The target is a DUF3892 domain-containing protein from Burkholderiaceae, with the sequence: MNQFEVNCIVLSENGRQHEHITHIGNSTNKWCLPRAEVVLRLESKAEAFYTVDAQTGARAYIGVVRIAGREPYLRTYADGKWNDNLLAMGICGQECRVL

The starting binder is a nanobody (VHH), with the sequence: QVQLVESGGGLVQAGGSLRLSCAASGITFSSYTMAWYRQDPGKQRALVARIYTGGATEYDDSVKGRFTISRDNAKNTVHLQMNSLKPEDTAVYYCNAYIYRNGANYWGQGTQVTVSS

Co-folded model of the target and the binder:
């Protein structure tokens, strides 16, 4: 299974909540992907995306949150709980290389 | 201004060793995740080794057991000890400093490592 480190996000102009994350990416490796593509790749079970703890390197994996009647959104998951790691990330630059 | 300056590259025979050093200035060094990347001609840079602010390390599978990353927060340096070198280790090696909190990302100029058979 291919696993990709995420260290940046893109937010819509509507706010800074998980639902407003339109892209995730990696500014060091210079890629970003739109949310819909990430959802497809995650739900295929062939790929995984994760954030790391800057002190320890510990991974928190990104999952898809689905609520009936709403667009799916992305959030990190660790130790049996959703968390806010994605919202703490910097904003992606012009990283346009497809994974 | 932020500067990362690599040194220690060069030409070495297969089976030999090199020690790469990276001196950092203009950052709060202990707050940065430090790494070494390599670049082959026409390819994207690839992670070789990383050391987190807490001291944990991560290595590409091709270098495990042969390369060791270390950092000295008092001297603002990161090192890559490269042992048992192979011709396929030939590349330009770049020092990288990254801080997850705000996404700041800095690169050195690179140092050439050439391993001859």
């Amino acid at each position: 299974m291919n696993q990709f480190e995420v260290n940046c996000i893109v937010l819509s102009e509507n706010g800074r909540q998980h639902e407003h994350i339109t892209h995730i990416g990696n500014s060091t490796n210079k890629w970003c992907l739109p949310r819909a593509e990430v959802v497809l790749r995650l739900e295929s079970k062939a790929e995984a995306f994760y954030t790391v703890d800057a002190q320890t390197g510990a991974r928190a994996y990104i999952g898809v949150v689905r609520i009936a009647g709403r667009e799916p959104y992305l959030r990190t998951y660790a130790d049996g709980k959703w968390n806010d790691n994605l919202l703490a990330m910097g904003i992606c630059g012009q990283e346009c290389r497809v994974l | 201004q932020v500067q990362l300056v690599e040194s220690g590259g060069g030409l070495v025979q297969a089976g030999g060793s090199l020690r790469l050093s990276c001196a950092a200035s203009g950052i709060t060094f202990s707050s940065y995740t430090m790494a070494w990347y390599r670049q082959d001609p026409g390819k994207q840079r690839a992670l070789v080794a990383r050391i987190y602010t807490g001291g944990a390390t991560e290595y590409d599978d091709s270098v495990k057991g042969r390369f060791t990353i270390s950092r000295d927060n008092a001297k603002n340096t990161v090192h890559l000890q490269m042992n048992s070198l192979k011709p396929e280790d030939t590349a330009v090696y770049y020092c990288n400093a990254y801080i997850y909190r705000n996404g700041a990302n800095y690169w050195g100029q690179g140092t050439q490592v050439t391993v001859s058979s």

Numbering is sequential along each chain and follows no antibody scheme. The site on the target includes strand residues E5, N7, V52, G57 and R59, and loop residues S27 to N29, A54 to T56, M89 and G90. In the starting design, the binder's CDR2 lies along target A54 to G57, with binder R50 and E58 forming salt bridges to target E5 and R59, respectively. CDR3 meets target E5, N7, V52 and A54, and joins framework residues Y37 and W107 around target T28.

All structures and outcomes here come from computation, and none from an assay. Each variant is built on and compared with the reference, the best design up to that point, initially the starting nanobody.

## Variant 1: Y98→L

Carrying Y98→L, the binder forms a predicted interaction with the target that is weaker than that of the reference. In CDR3, Y98 rests against target N7 and hydrogen-bonds to its side chain and backbone. A leucine side chain cannot form these bonds, and the binder adopts a different pose, with L98 against target L99.

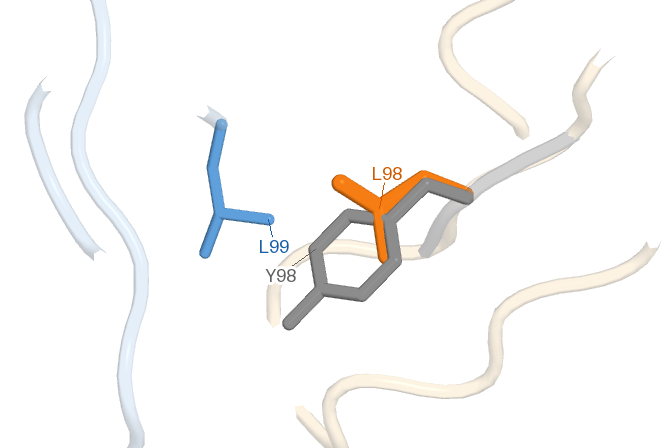
Y98→L beside target L99, with the old binder laid onto the new pose, the old side chain gray, the new one orange and the target blue. In every panel, a dashed line is a polar contact in that particular model; the text goes by what most predictions agree on, which may be fewer bonds.

## Variant 2: Y100→G

Predicted affinity after Y100→G stands far below that of the reference. Y100, in CDR3, hydrogen-bonds to target E5 and covers target N7, V52 and A54. Glycine removes the whole side chain and probably loosens the loop, and no reliable binding mode remains.

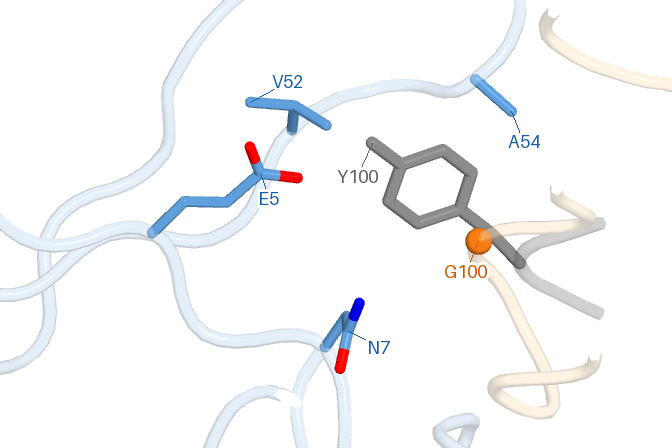
Y100→G laid onto the earlier pose, with target E5, N7, V52 and A54.

## Variant 3: Y98→R/G103→F

In terms of predicted binding, Y98→R/G103→F makes the binder far inferior to the reference. A flexible, charged side chain replaces the ring at target N7, and a bulky one replaces a CDR3 glycine that only grazes target S27. The pose becomes uncertain, and either substitution could be responsible.

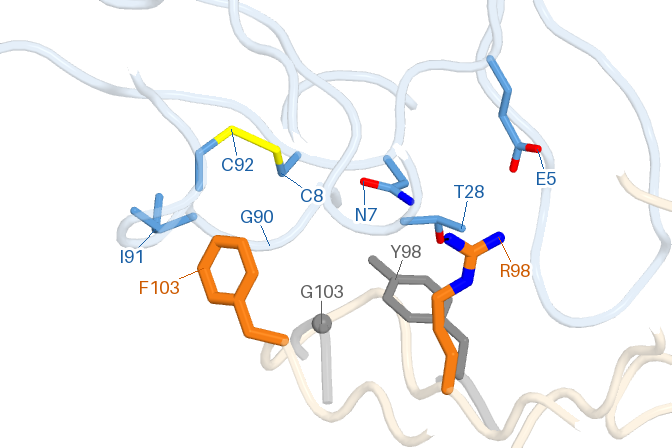
Y98→R/G103→F near target E5, N7, T28 and G90.

## Variant 4: Y98→W

The computed affinity of the Y98→W variant, set against the reference, comes out far behind. Tryptophan is aromatic but larger than tyrosine and lacks its hydroxyl, and the binder no longer docks convincingly. An aromatic ring alone appears insufficient beside target N7, where shape and hydrogen-bond geometry probably both matter.

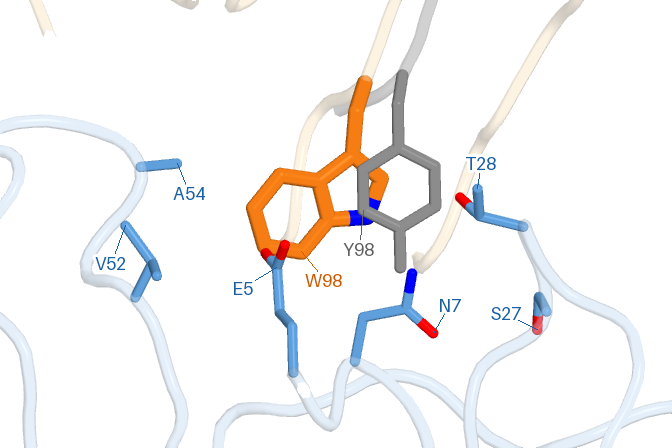
Y98→W near target E5, N7, S27 and T28.

## Variant 5: Y98→V

The change is Y98→V, and the predicted verdict is destabilizing for binding. Valine is short and nonpolar, so it presumably cannot replace the tyrosine's bonds to target N7, and its placement is unresolved. The loss is milder than with tryptophan, suggesting that an undersized residue costs less here than an oversized one.

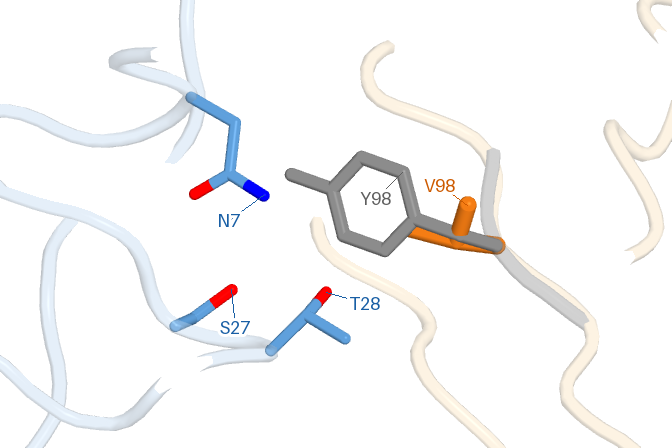
Y98→V laid onto the earlier pose, with target N7, S27 and T28.

## Variant 6: N105→Y

With N105→Y on the binder, modelled affinity decreases sharply relative to the reference. N105, in CDR3, sits against target T28 and hydrogen-bonds to it. The variant has no dependable pose, perhaps because a ring does not fit where binder Y37 and W107 already flank that threonine.

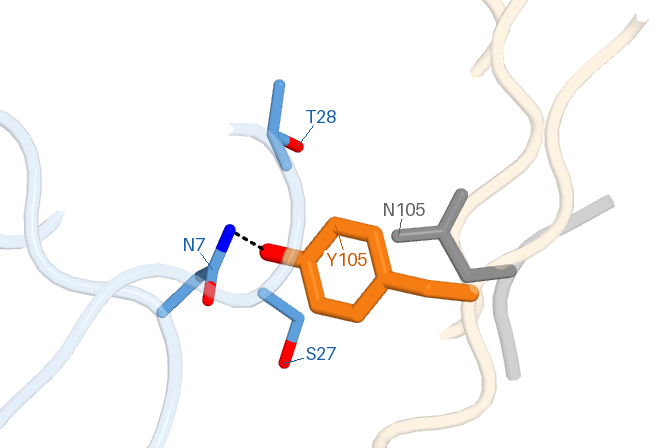
N105→Y near target N7, S27 and T28.

## Variant 7: G54→S/N105→R

Carrying G54→S/N105→R, the binder is predicted to interact much more weakly than the reference does. Binder G54, in CDR2, bonds backbone to backbone with target Q55, and serine may disfavor the conformation this requires. Arginine may be too long to replace N105 at target T28. No clear pose emerges, and the effects cannot be separated.

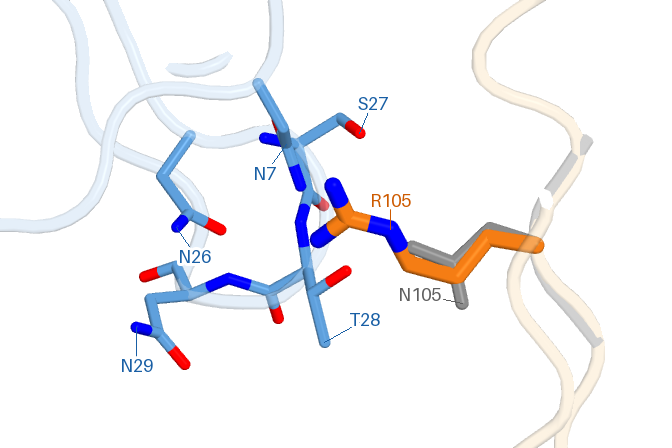
N105→R laid onto the earlier pose, with target N7 and N26 to N29.

## Variant 8: Y52→F

Predicted affinity after Y52→F stands above that of the reference. Binder Y52, in CDR2, lies on target A54, T56 and G57 without hydrogen-bonding to the target. Phenylalanine keeps these contacts and adds target V52 and Q55, plausibly because the ring settles closer without a hydroxyl to accommodate. This variant becomes the reference.

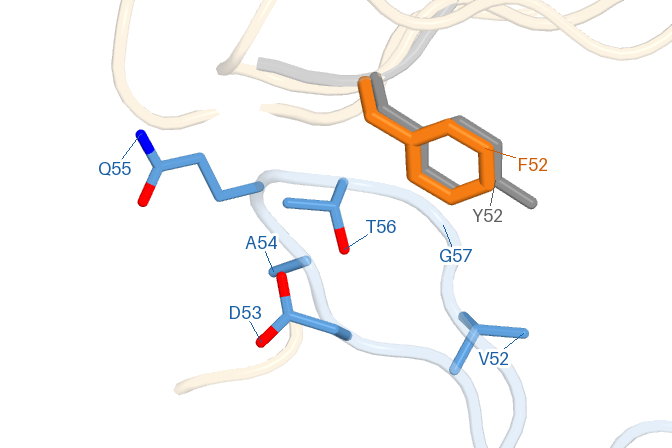
Y52→F against target V52 to G57.

## Variant 9: F52→L/N96→S

For binding the target, F52→L/N96→S is expected to make the binder far inferior to the reference. Leucine lacks the flat face that F52 spreads between target V52 and G57, while N96, in CDR3, only brushes target T28. The pose is uncertain, and loss of the ring is the likelier cause, though it is not tested alone here.

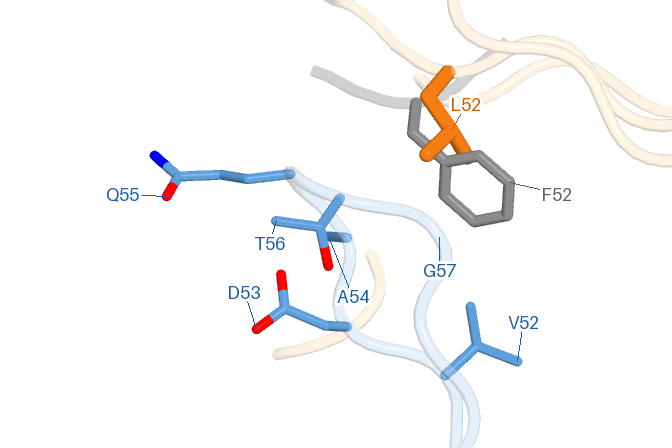
F52→L with target V52 to G57.

## Variant 10: N102→T

The computed affinity of the N102→T variant, set against the reference, comes out ahead. This CDR3 position makes only marginal contact with target G90 before and after, so its own contacts do not explain the gain. Elsewhere, binder Y37 trades packing for a hydrogen bond to target T28, binder N105 loses its bond to that residue, and binder Y98 gains contact with target S27 and T28. The β-branched threonine may subtly reshape the loop. N102→T joins Y52→F in the reference.

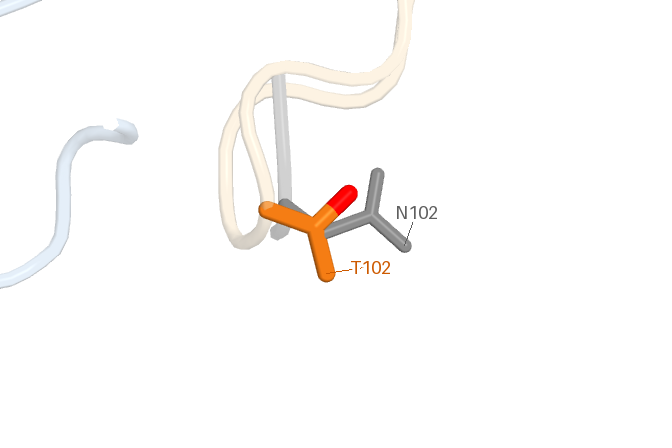
N102→T, with no target residue close enough to be drawn.

## Variant 11: N96→L/Y98→Q

The change is N96→L/Y98→Q, and the predicted verdict is strongly destabilizing for binding. Glutamine can hydrogen-bond but lacks the ring that now touches target N7, S27 and T28, while leucine puts a nonpolar group near target T28. Either could account for the failure to find a well-defined pose.

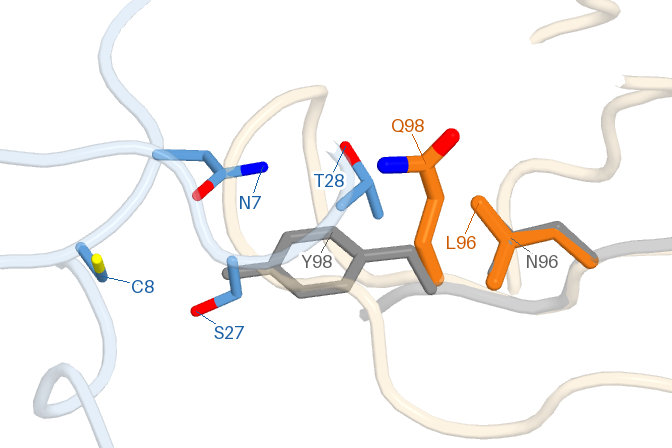
N96→L/Y98→Q laid onto the earlier pose, with target N7, C8, S27 and T28.

## Variant 12: T53→F

With T53→F on the binder, modelled affinity falls steeply relative to the reference. Binder T53, in CDR2, holds the backbone of target A54 through both its main chain and its hydroxyl. Phenylalanine removes the hydroxyl, and its bulk may force the backbones apart. The resulting complex is poorly defined.

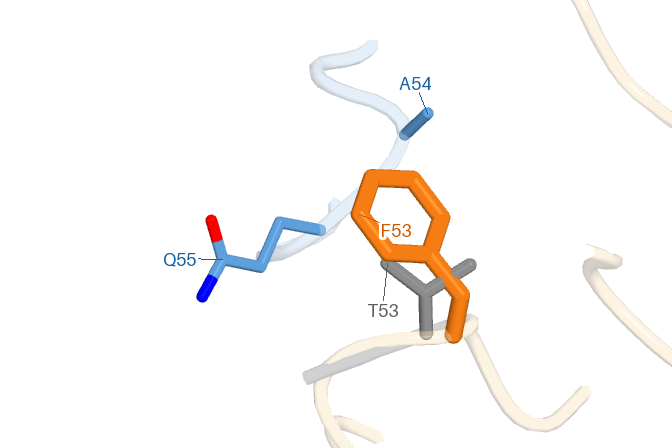
T53→F laid onto the earlier pose, with target A54 and Q55.

## Variant 13: F52→R

Carrying F52→R, the binder forms a predicted interaction far weaker than that of the reference. F52 covers an uncharged patch made of target V52 and A54 to G57. Arginine would probably bury a charge there while giving up the ring's packing, and the variant finds no reliable position.

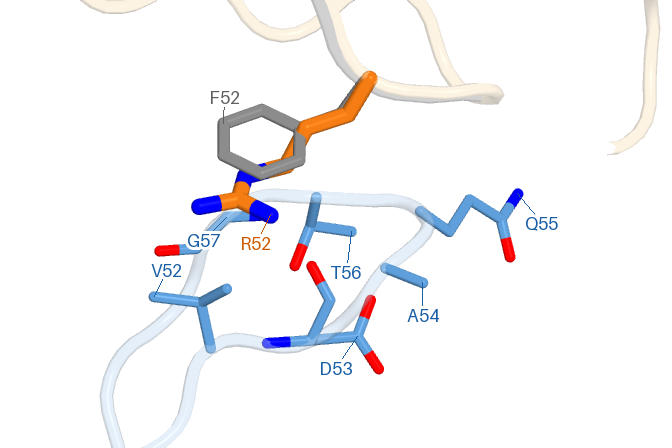
F52→R laid onto the earlier pose, with target V52 to G57.

## Variant 14: R50→I

Predicted affinity after R50→I stands far below that of the reference. Binder R50, in CDR2, forms the salt bridge to target E5. Isoleucine offers no charge to that carboxylate, and the lack of a convincing pose suggests that the ion pair helps locate the binder.

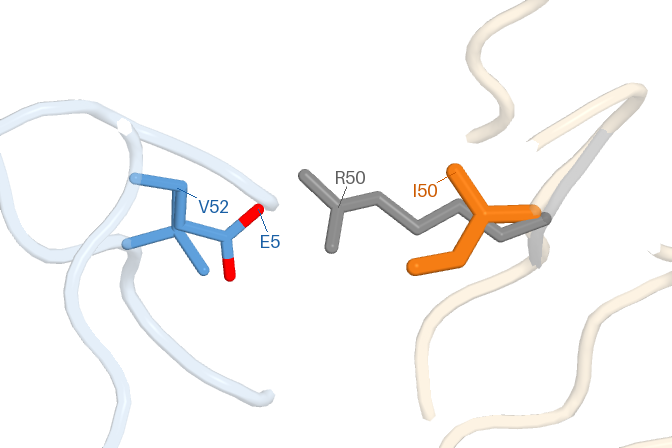
R50→I laid onto the earlier pose, with target E5 and V52.

## Variant 15: Y98→M/Y100→L

In terms of modelled binding, Y98→M/Y100→L makes the binder greatly inferior to the reference. In the reference, binder Y100 now also touches target M89 and shares a backbone hydrogen bond with target G90. The replacements are hydrophobic but lack the rings and the hydroxyls that bond to target N7 and E5. The pose is unresolved, as is each substitution's share of the loss.

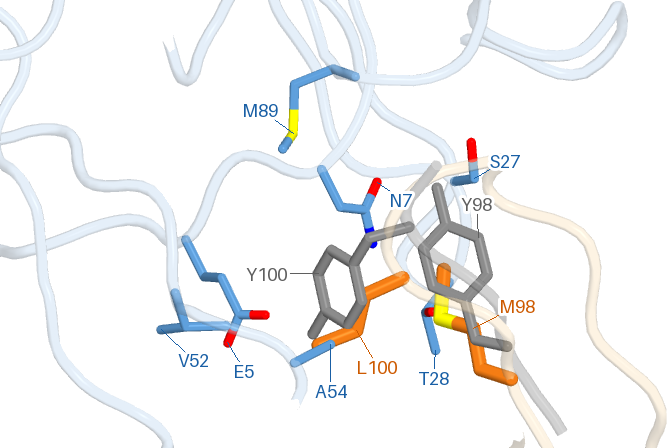
Y98→M/Y100→L near target E5, N7, T28, V52 and M89.

## Variant 16: T33→V/R50→K

The computed affinity of the T33→V/R50→K variant comes out ahead of the reference. In CDR1, T33 scarcely reaches target A54, whereas the similarly shaped but nonpolar valine packs against it. Lysine preserves the salt bridge to target E5. Binder Y100 gains packing on that glutamate, and binder E58 now lies close to it, a potentially repulsive pairing. Neither substitution can be credited alone, and both pass into the reference.

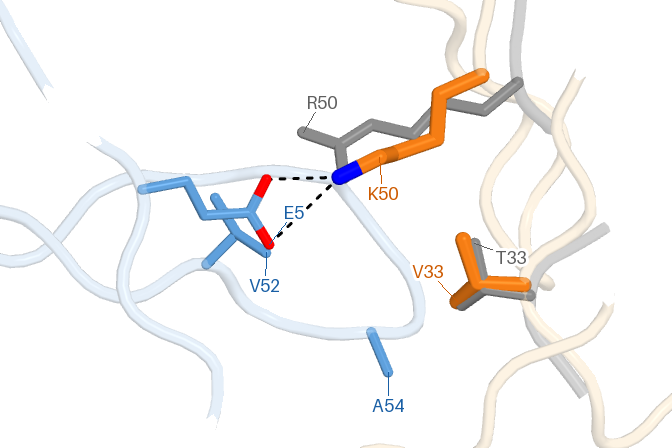
T33→V/R50→K near target E5, V52 and A54.

## Variant 17: I99→N

The change is I99→N, and the predicted verdict is strongly destabilizing for binding. Binder I99 has no consistent contact with the target, so contacts do not explain why the pose becomes uncertain. Its hydrophobic side chain may support the CDR3 conformation that presents Y98 and Y100.

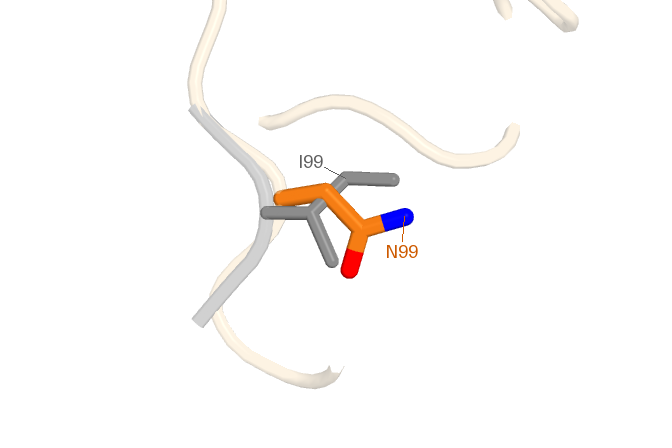
I99→N laid onto the earlier pose, with no target residue close enough to be drawn.

## Variant 18: G103→S

With G103→S on the binder, expected affinity decreases greatly relative to the reference. Binder G103 now only skims target G90, yet serine leaves no trustworthy pose. The loop may need a backbone conformation or close approach available only to glycine, which would also fit the loss with Y98→R/G103→F.

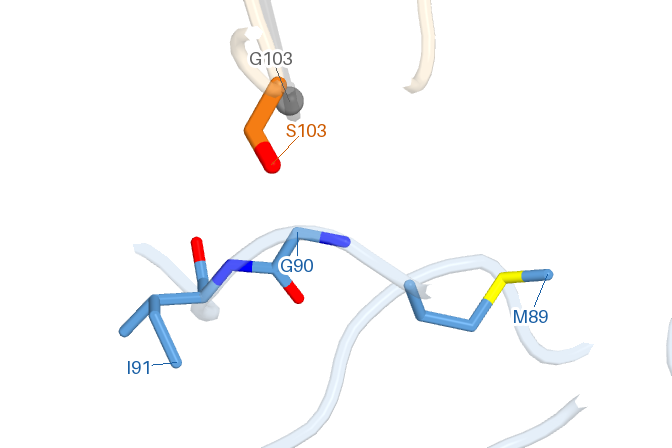
G103→S laid onto the earlier pose, with target M89, G90 and I91.

## Variant 19: T53→S/Y100→R

Carrying T53→S/Y100→R, the binder forms a predicted interaction weaker than that of the reference. S53 retains the threonine's hydrogen bonds to target A54. R100 keeps the backbone bond to target G90 and bonds to the backbone of target N85, but gives up the tyrosine's packing and its bond to target E5.

Nearby, binder G103 and N105 gain hydrogen bonds to the target's S27–T28 loop, while binder Y37 loses its bond to target T28, and binder Y98 loses its bond to the target N7 side chain and its contact with target S27. These changes point to Y100→R as the likelier cause, although it is not isolated.

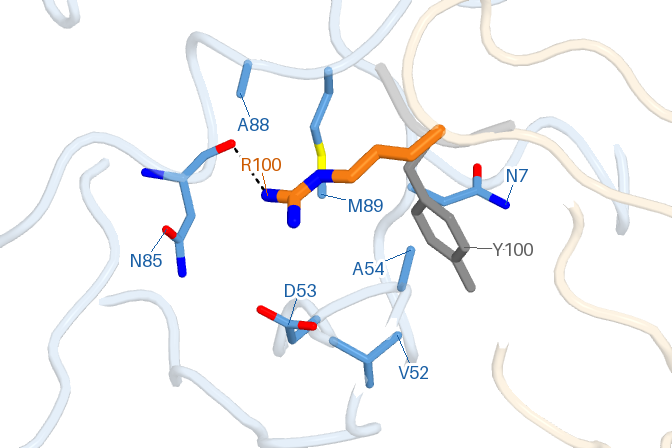
Y100→R near target N7, V52, A54, N85 and M89.

## The resulting design

The best design overall is variant 16, which carries T33→V/R50→K/Y52→F/N102→T. It is predicted to bind far better than the starting nanobody, through a confidently modelled interface.

Its sequence is: QVQLVESGGGLVQAGGSLRLSCAASGITFSSYVMAWYRQDPGKQRALVAKIFTGGATEYDDSVKGRFTISRDNAKNTVHLQMNSLKPEDTAVYYCNAYIYRTGANYWGQGTQVTVSS

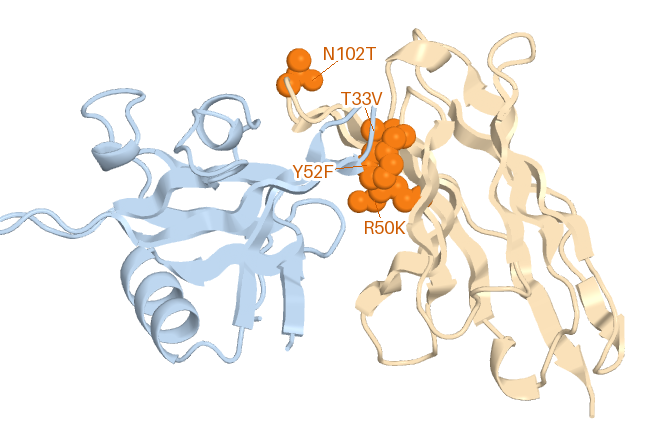
The whole final complex, with the target pale blue, the binder pale orange and side chains that differ from the start as orange spheres.

## What the predictions favor

In CDR3, the predictions favor tyrosine at binder positions 98 and 100, combining ring packing with hydrogen bonds to target N7 and E5. In CDR2, they favor phenylalanine at 52 over the uncharged patch around target A54, and a positive charge at 50, lysine or arginine, opposite target E5. A small hydroxyl-bearing residue at 53 and glycine at 54 suit the backbone pairing with target A54 and Q55. Binder E58 pairs with target R59, and binder Y37 and W107 meet target T28, although none of these is varied.

At the edges, threonine is preferred to asparagine at binder position 102, and valine at 33 is favored together with lysine at 50. The predictions argue against replacing either CDR3 tyrosine, putting a charge at 52, removing the charge at 50, or adding bulk at 53 or 105. They also favor keeping binder I99 and G103, which contact the target little but appear to maintain the shape of CDR3.